# Substitutions in a nanobody directed at a Fido domain-containing protein

The target was a Fido domain-containing protein from Bacillales, possibly a single domain of it: MIVGLTANDIRLIHDIMLETYGGIPGIKDPGMLDYIAEKPFYGPFGLKGEAFPGLFLKAAIYMESIATLHCFNDAHKRTSIGCAEMFLNFNGYELDMHEGELFDLAIEIATKEKDIHQIAEWIEQHAVQIKDDK

The starting binder was a nanobody (VHH) of 119 residues: EVQLVESGGGLVQPGGSLRLSCAASGRTVDDLDIGWFRQAPGQEREFVALIYAYSISTDYSDSAKGRFTISRDNAKNTVYLQMNSLKPEDTGVYFCAALDPSDPYREYWGQGTQVTVSS

The predicted pose of the binder on its target:
């Protein structure tokens, strides 16, 4: 069972990004935040679950939606990054890459250079399973 | 208010092609999730294709993948469905639908355009 982000999870990550890197606080569109949280599981028009099958496609949708829909006043790229990482961590994965590579991906998303399938493929190629310590 | 007008339907032979148009007014098509749905007589309306607001990302039903392409022309405020390799099973009324991510409980629907695939 894949564990999704809530609207509150996304808001908290946004708060962390503002505290760490600065920016203008605030939610521009609270209704859009609820939509973003639900989108990977329900999709628009009641396209339940089957619109975005699998862990990495859902991560891609969180990242794209936050980076492009501008539900906050600021910090969209950094928030999109944080949300993708938290979502993967909730589901037993972490991203294994050089610093800056994920920010470069967020820029490509914001400039519409990659679609969600290309984003998902990139994430999958860089995801590693978190092993419980024994 | 968003209004949607579909056009481009018609009668076509199996293996043929059609391009459907969904002309929008009241809102910019780039701001909306816009999808195509179809309904054959006595059947439930089914999803065909979707293009997401503020995005190049698209999604397709299994039956549409590889044959149909959804696209957006912001200058004409129109979304297209290019349908290739048409089969009799594609016959139905095709509806354009739109949804604003800021108000996702309000859906806008066109009146539909008839597509008939027959010898």
């Amino acid at each position: 069972m894949i564990v999704g982000l809530t609207a509150n999870d996304i808001r908290l990550i946004h708060d962390i990004m503002l505290e760490t890197y600065g920016g203008i606080p605030g939610i521009k569109d609270p209704g859009m935040l609820d939509y973003i949280a639900e989108k990977p599981f329900y999709g628009p028009f009641g396209l339940k679950g089957e619109a975005f099958p699998g862990l990495f496609l859902k991560a891609a949708i969180y990242m794209e939606s936050i980076a492009t829909l501008h539900c906050f006043n600021d910090a969209h790229k950094r928030t999109s990054i944080g949300c993708a990482e938290m979502f993967l961590n909730f589901n037993g994965y972490e991203l294994d890459m050089h610093e800056g590579e994920l920010f470069d991906l967020a820029i490509e998303i914001a400039t519409k250079e990659k679609d969600i399938h290309q984003i998902a493929e990139w994430i999958e190629q860089h995801a590693v399973q978190i092993k419980d310590d024994k | 208010e968003v209004q949607l007008v579909e056009s481009g339907g018609g009668l076509v032979q199996p293996g043929g092609s059609l391009r459907l148009s969904c002309a929008a007014s009241g809102r910019t098509v780039d701001d909306l999730d816009i999808g195509w749905f179809r309904q054959a007589p006595g059947q439930e309306r089914e999803f065909v294709a979707l293009i997401y607001a503020y995005s190049i990302s698209t999604d397709y039903s299994d039956s549409a993948k590889g044959r149909f392409t959804i696209s957006r022309d912001n200058a004409k405020n129109t979304v297209y469905l290019q349908m290739n390799s048409l089969k009799p099973e594609d016959t139905g009324v095709y509806f354009c639908a739109a949804l604003d991510p800021s108000d996702p409980y309000r859906e806008y629907w066109g009146q539909g355009t008839q597509v008939t695939v027959s010898s």

The target site included a hydrophobic loop (Pro44, Phe45, Leu47, Phe52), a helix bearing Met32, Tyr35 and Lys39, and a more polar region around Glu64, Lys112 and Ile116. The nanobody met it with its binding loops, CDR1 to CDR3, and part of its framework.

Residues are numbered sequentially along each chain, and all substitutions were in the binder. All structures were predicted, and each outcome came from comparing computed interfaces, not from measurement.

1. The substitution p.Arg106Lys in CDR3 left the modelled interface essentially unchanged. Neither of these positively charged side chains made a lasting contact with the target, so the exchange probably had little to disturb. The starting design remained the running best.

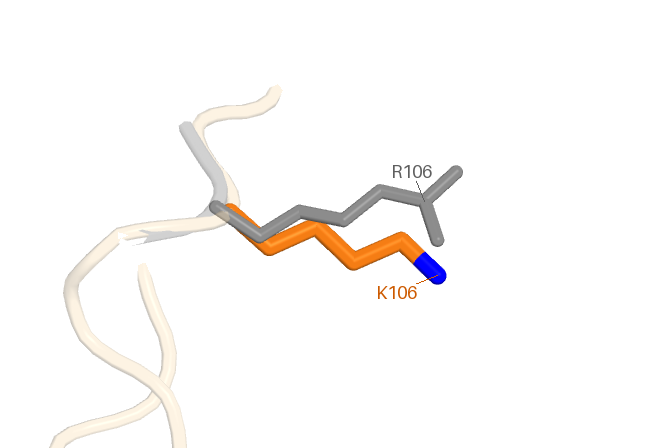
Close-up of p.Arg106Lys, with the old side chain gray and the new one orange; target residues, blue in other close-ups, are too distant to be drawn. The close-ups each come from a single predicted structure, whose polar contacts are dashed; a bond that most other predictions lack is treated as absent in the text.

2. With p.Ser57Gly + p.Leu99Phe, the nanobody was predicted to bind far worse. In CDR2, Ser57 had hydrogen-bonded to target Glu64 and the backbone of target Ile116, while Leu99 in CDR3 had rested against target Pro44 and Phe45. Glycine lacks the hydroxyl, and phenylalanine might crowd the loop, but the variant could not be placed reliably and neither cause was isolated.

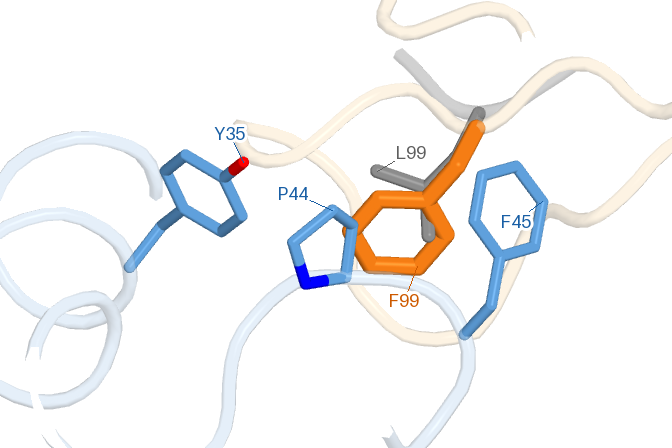
The p.Leu99Phe substitution, superimposed on the earlier pose, with target Tyr35, Pro44 and Phe45.

3. In CDR1, p.Asp33Val was computed to be unfavorable. The aspartate had formed a hydrogen bond with target Tyr35 and lain against target Pro44. A valine side chain cannot form that bond, which offers a plausible explanation, although the variant's position on the target was too uncertain to confirm it.

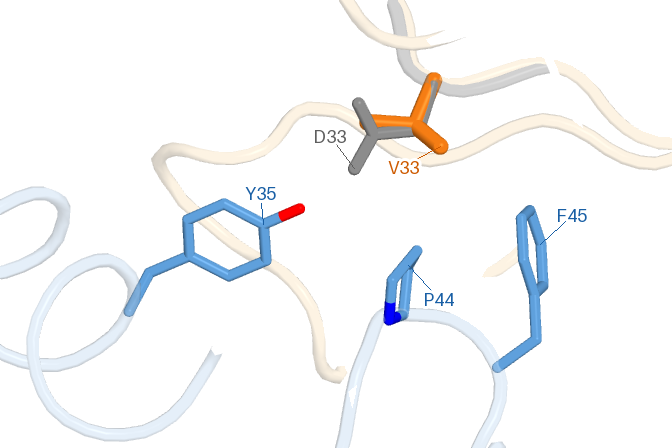
The p.Asp33Val substitution, superimposed on the earlier pose, with target Tyr35, Pro44 and Phe45.

4. The pair p.Ile56Val + p.Pro101Leu was computed to be neutral. In CDR2, the smaller valine kept contact with target Lys112 and Asp115 but not Lys114. In CDR3, leucine stayed against target Tyr35 and exchanged Met32 for Leu69, while binder Ser102 lost its hydrogen bond to target Asp29. Gains and losses may have balanced, and neither substitution was kept.

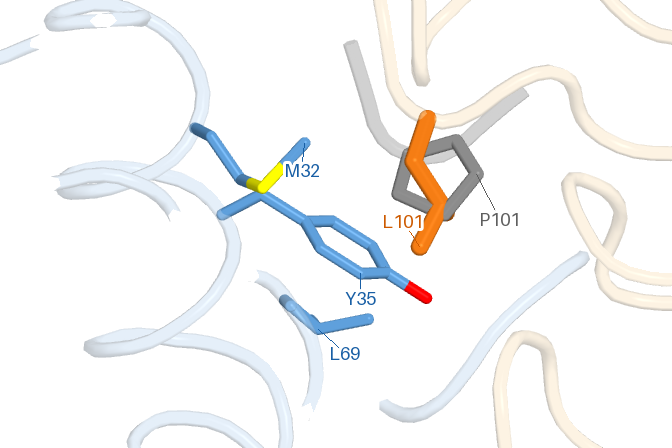
The p.Pro101Leu substitution beside target Met32, Tyr35 and Leu69.

5. After p.Leu50Gly in CDR2, predicted binding was about the same. The leucine's contacts with target Pro44 and Phe45 disappeared, as did the salt bridge from binder Asp30 to target Lys112 and the contact of binder Leu99 with target Pro44. The contacts did not explain why these losses were tolerated. The running best retained leucine.

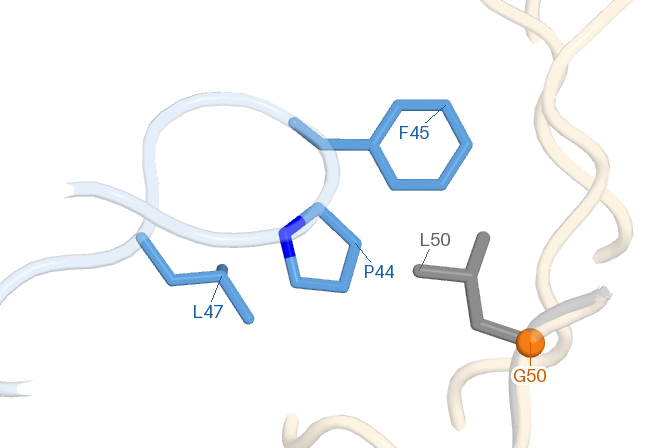
The p.Leu50Gly substitution with target Pro44, Phe45 and Leu47.

6. The modelled interface improved with p.Asp33Glu. Glutamate preserved the hydrogen bond to target Tyr35 and the contact with Pro44, and it added packing against Tyr35 and a salt bridge to target Lys39. Its extra methylene group probably carried the carboxylate within reach of the lysine. This variant became the running best.

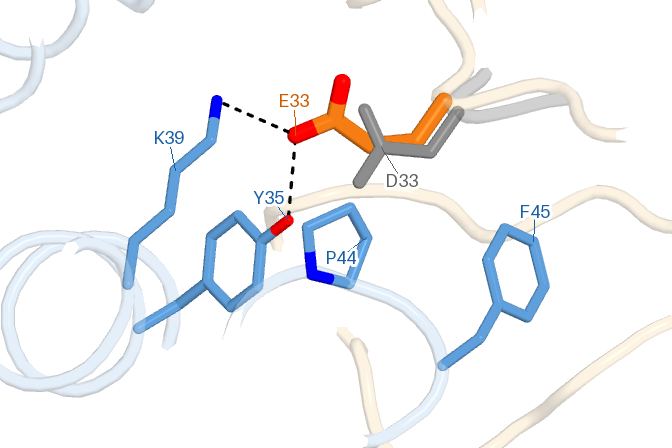
The p.Asp33Glu substitution with target Tyr35, Lys39, Pro44 and Phe45.

7. Also in CDR1, p.Asp30Glu made no appreciable difference to predicted binding. Both acids formed a salt bridge with target Lys112. Here the shorter side chain already reached its partner, so extra length apparently offered nothing, and aspartate was retained.

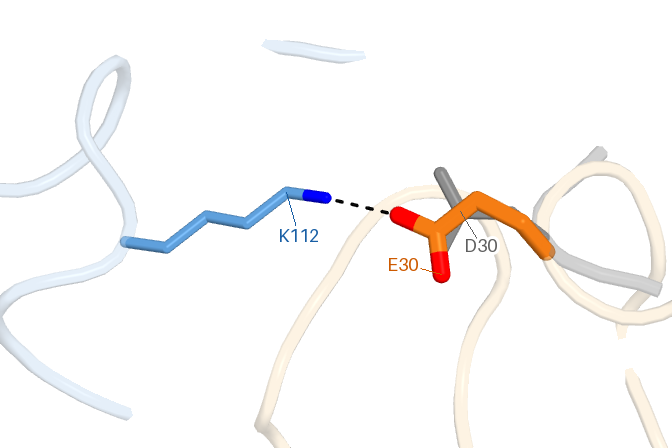
The p.Asp30Glu substitution beside target Lys112.

8. The CDR3 substitution p.Leu99Val was computed to be neutral and was not carried forward. Valine still touched target Phe45 but no longer reached Pro44, while binder Tyr105 gained a hydrogen bond to target Glu38. The new bond may have offset the reduced packing.

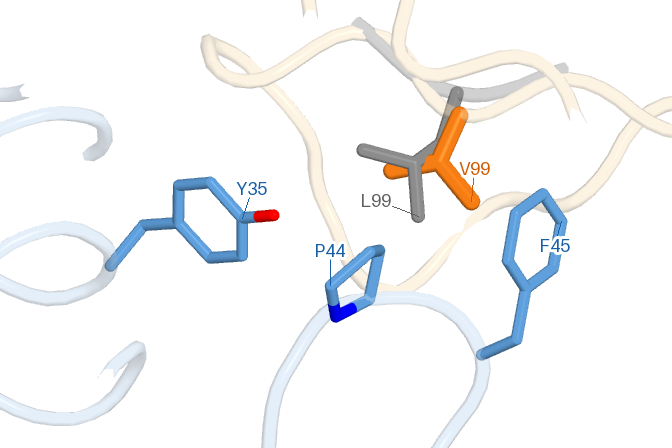
The p.Leu99Val substitution with target Tyr35, Pro44 and Phe45.

9. With p.Tyr54Asn + p.Ser55Asp in CDR2, the modelled interface deteriorated. The tyrosine had lain against target Leu69, which asparagine only grazed. The serine had hydrogen-bonded to target Glu64, whereas aspartate put a negative charge beside that acid, and binder Ser57 lost its bond to it too. Repulsion was a likely cause, although the two substitutions were not tested separately.

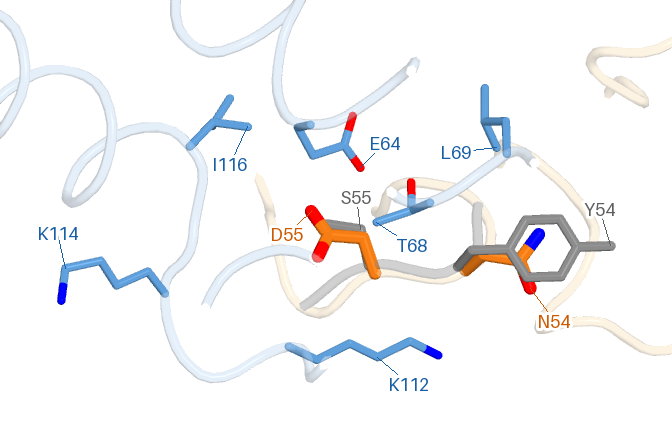
The p.Tyr54Asn + p.Ser55Asp substitutions with target Glu64, Thr68, Leu69 and Lys112.

10. The variant p.Tyr54Lys + p.Ser102Arg was predicted to bind better. In the running best, binder Ser102 had only brushed target Asp29 and Met32; the longer arginine packed against both. Lysine gave up the tyrosine's packing on target Leu69 and made only glancing contacts. A positive side chain near target Asp29 may have helped, although no salt bridge appeared and neither substitution could be credited alone. Both entered the running best.

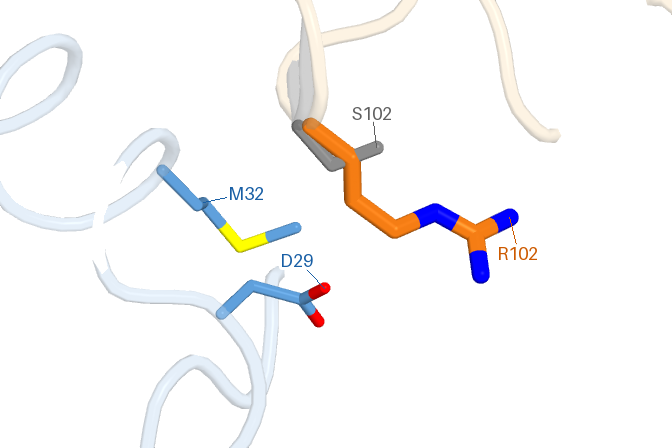
The p.Ser102Arg substitution beside target Asp29 and Met32.

11. The modelled interface was little affected by p.Asp30Ser. By this stage the CDR1 aspartate made only marginal contact with target Lys112, and serine had no persistent partner. The charge at this position therefore seemed dispensable, but the running best stayed as it was.

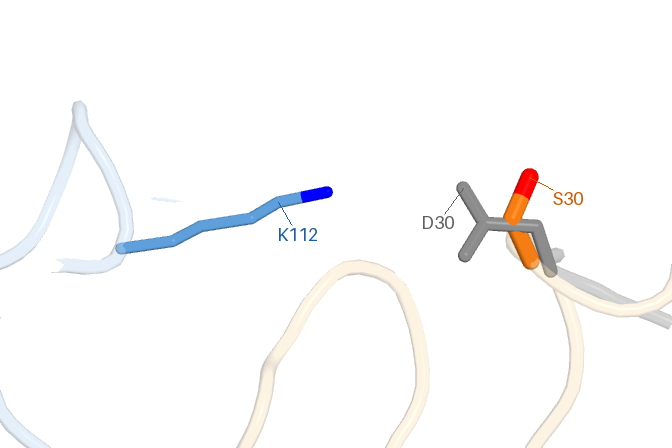
The p.Asp30Ser substitution with target Lys112.

12. In CDR2, p.Tyr52Phe was computed to be favorable. Without its hydroxyl, the ring remained against target Lys39, Phe52 and Ile116 but left Pro44. Binder Thr58 gained a backbone hydrogen bond to target His117, and binder Asp59 came against target Phe52. The less polar ring may have suited these largely nonpolar surroundings and let the neighboring segment settle closer. The substitution joined the running best.

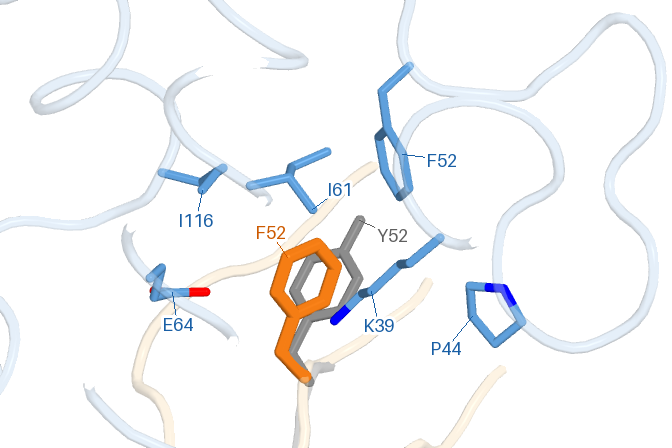
The p.Tyr52Phe substitution among target Lys39, Pro44, Phe52 and Ile116.

13. With p.Ser55Tyr, the nanobody was predicted to bind worse. The tyrosine made broad contact with target Glu64, Thr68, Ile109, Lys112 and Lys114, including hydrogen bonds to the backbones of Ile109 and Lys114. However, the bonds from binder Ser55 and Ser57 to target Glu64 were both lost. Satisfying that carboxylate apparently mattered more than enlarging the contact surface.

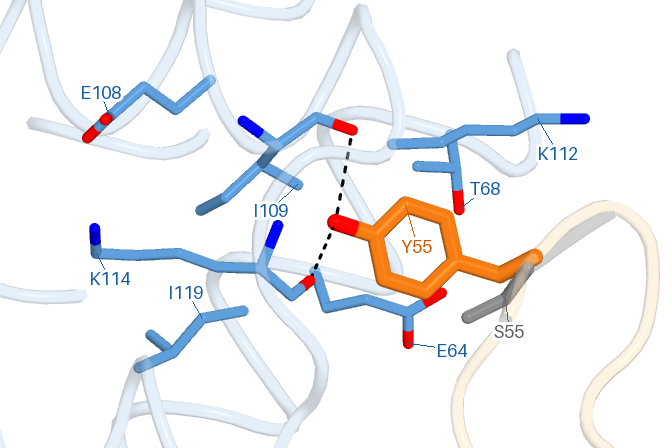
The p.Ser55Tyr substitution with target Glu64, Thr68, Ile109, Lys112 and Lys114.

14. The combination p.Phe52Tyr + p.Leu99Tyr was computed to be strongly unfavorable. The contacts that binder Thr58 and Asp59 had gained in variant 12 were lost, and new ones, including a salt bridge from binder Arg102 to target Asp29, did not compensate. Binder Tyr99 touched target Tyr35, Pro44 and Phe45, just as leucine had. Reversing variant 12 presumably explained part of the decline; the bulk of Tyr99 may have added to it, though its contacts did not show how.

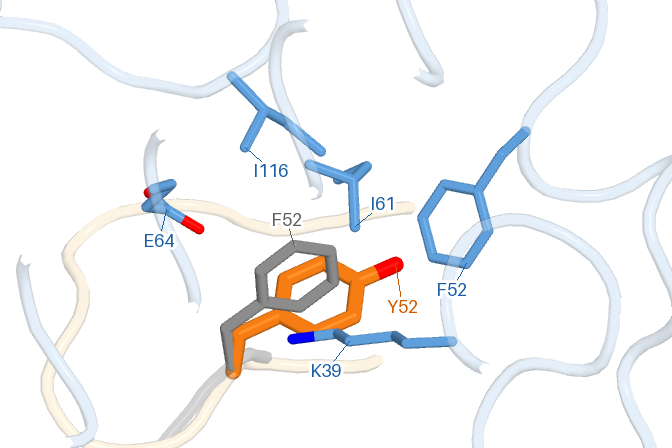
The p.Phe52Tyr substitution with target Lys39, Phe52, Ile61, Glu64 and Ile116.

15. The modelled interface deteriorated after p.Glu33Asp. Aspartate kept the hydrogen bond to target Tyr35 and the contact with Pro44, but lost the packing against Tyr35 and the salt bridge to target Lys39. This mirrored variant 6 in a later background and supported the inference that reach mattered as well as charge.

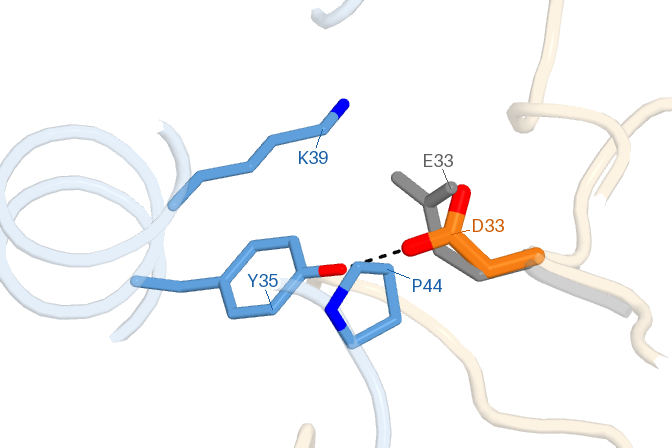
The p.Glu33Asp substitution beside target Tyr35, Lys39 and Pro44.

16. The CDR2 variant p.Ser57Tyr was predicted to bind much worse. The ring lay against target Phe52, Ile116 and His117, but the serine's hydrogen bonds to target Glu64 and the Ile116 backbone were gone, as was the bond from binder Thr58 to target His117. As in variant 13, added packing seemed a poor replacement for a small, well-placed hydroxyl.

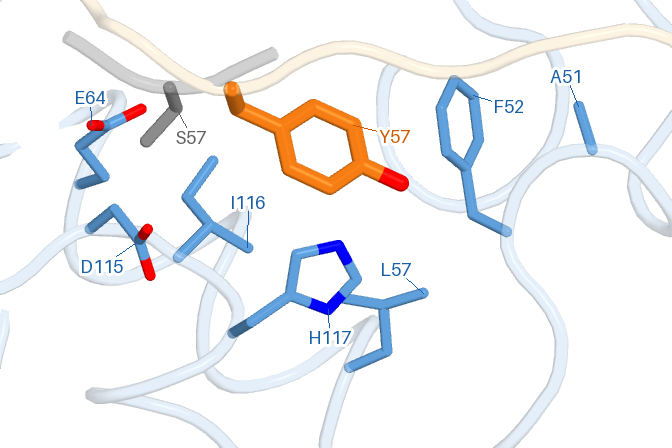
The p.Ser57Tyr substitution with target Phe52, Glu64, Ile116 and His117.

17. With p.Glu33Trp, the modelled interface deteriorated sharply. No dependable arrangement of the complex emerged, so the new contacts were unknown. Tryptophan could not replace the glutamate's salt bridge to target Lys39, and its large ring may have fitted poorly beside target Tyr35 and Pro44.

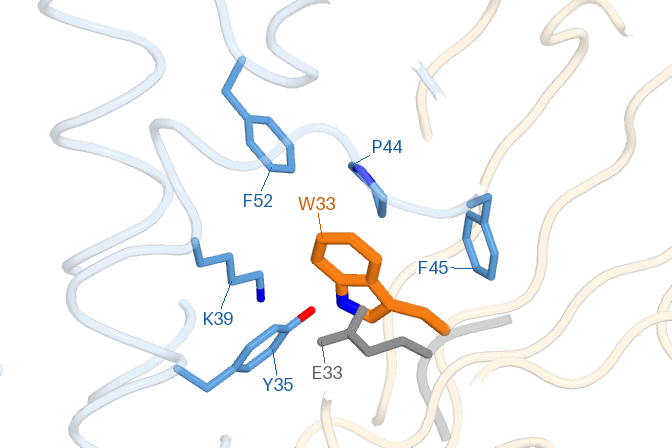
The p.Glu33Trp substitution with target Tyr35, Lys39, Pro44, Phe45 and Phe52.

18. The pair p.Glu33Lys + p.Arg102Lys was computed to be highly unfavorable, and the binder's placement was uncertain. The first substitution reversed the charge that had paired with target Lys39; the second kept a positive charge where arginine had met target Asp29 and Met32. Repulsion at binder position 33 was chemically plausible, but this variant did not separate the two effects.

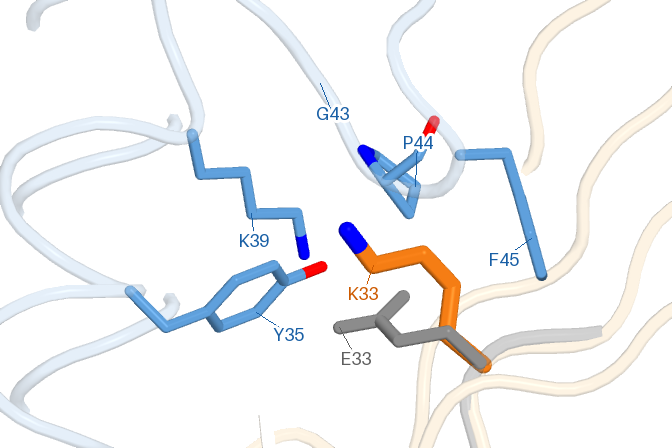
The p.Glu33Lys substitution, superimposed on the earlier pose, with target Tyr35, Lys39, Pro44 and Phe45.

The best design overall was variant 12, which carried p.Asp33Glu + p.Tyr52Phe + p.Tyr54Lys + p.Ser102Arg. Its interface was modelled with confidence, and it was predicted to bind far better than the starting nanobody.

Its sequence was: EVQLVESGGGLVQPGGSLRLSCAASGRTVDDLEIGWFRQAPGQEREFVALIFAKSISTDYSDSAKGRFTISRDNAKNTVYLQMNSLKPEDTGVYFCAALDPRDPYREYWGQGTQVTVSS

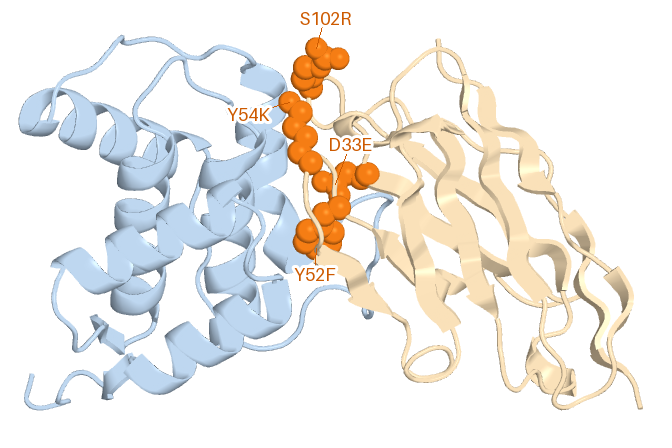
The whole final complex, with the target pale blue, the binder pale orange and the side chains that differ from the start shown as orange spheres.

For this target, the predictions favored glutamate at binder position 33, long enough to engage both target Tyr35 and Lys39. They favored serines at binder positions 55 and 57 as hydrogen-bond partners for target Glu64, and phenylalanine over tyrosine at position 52, against target Lys39, Phe52 and Ile116. Binder Lys54 and Arg102 were favored as a pair, with the arginine lying on target Asp29 and Met32. The target's hydrophobic loop was covered by binder residues including Phe37, Phe47, Ala97 and Leu99; valine was tolerated at position 99, and the substitutions tried at 30, 50 and 106 mattered little.

The predictions disfavored shortening the acid at binder position 33 or making it hydrophobic, and they disfavored tyrosine at 55 or 57, even where it added contacts. A positive charge at 33, a negative charge at 55 and an aromatic ring at 99 also appeared best avoided, although each was tested only alongside another substitution.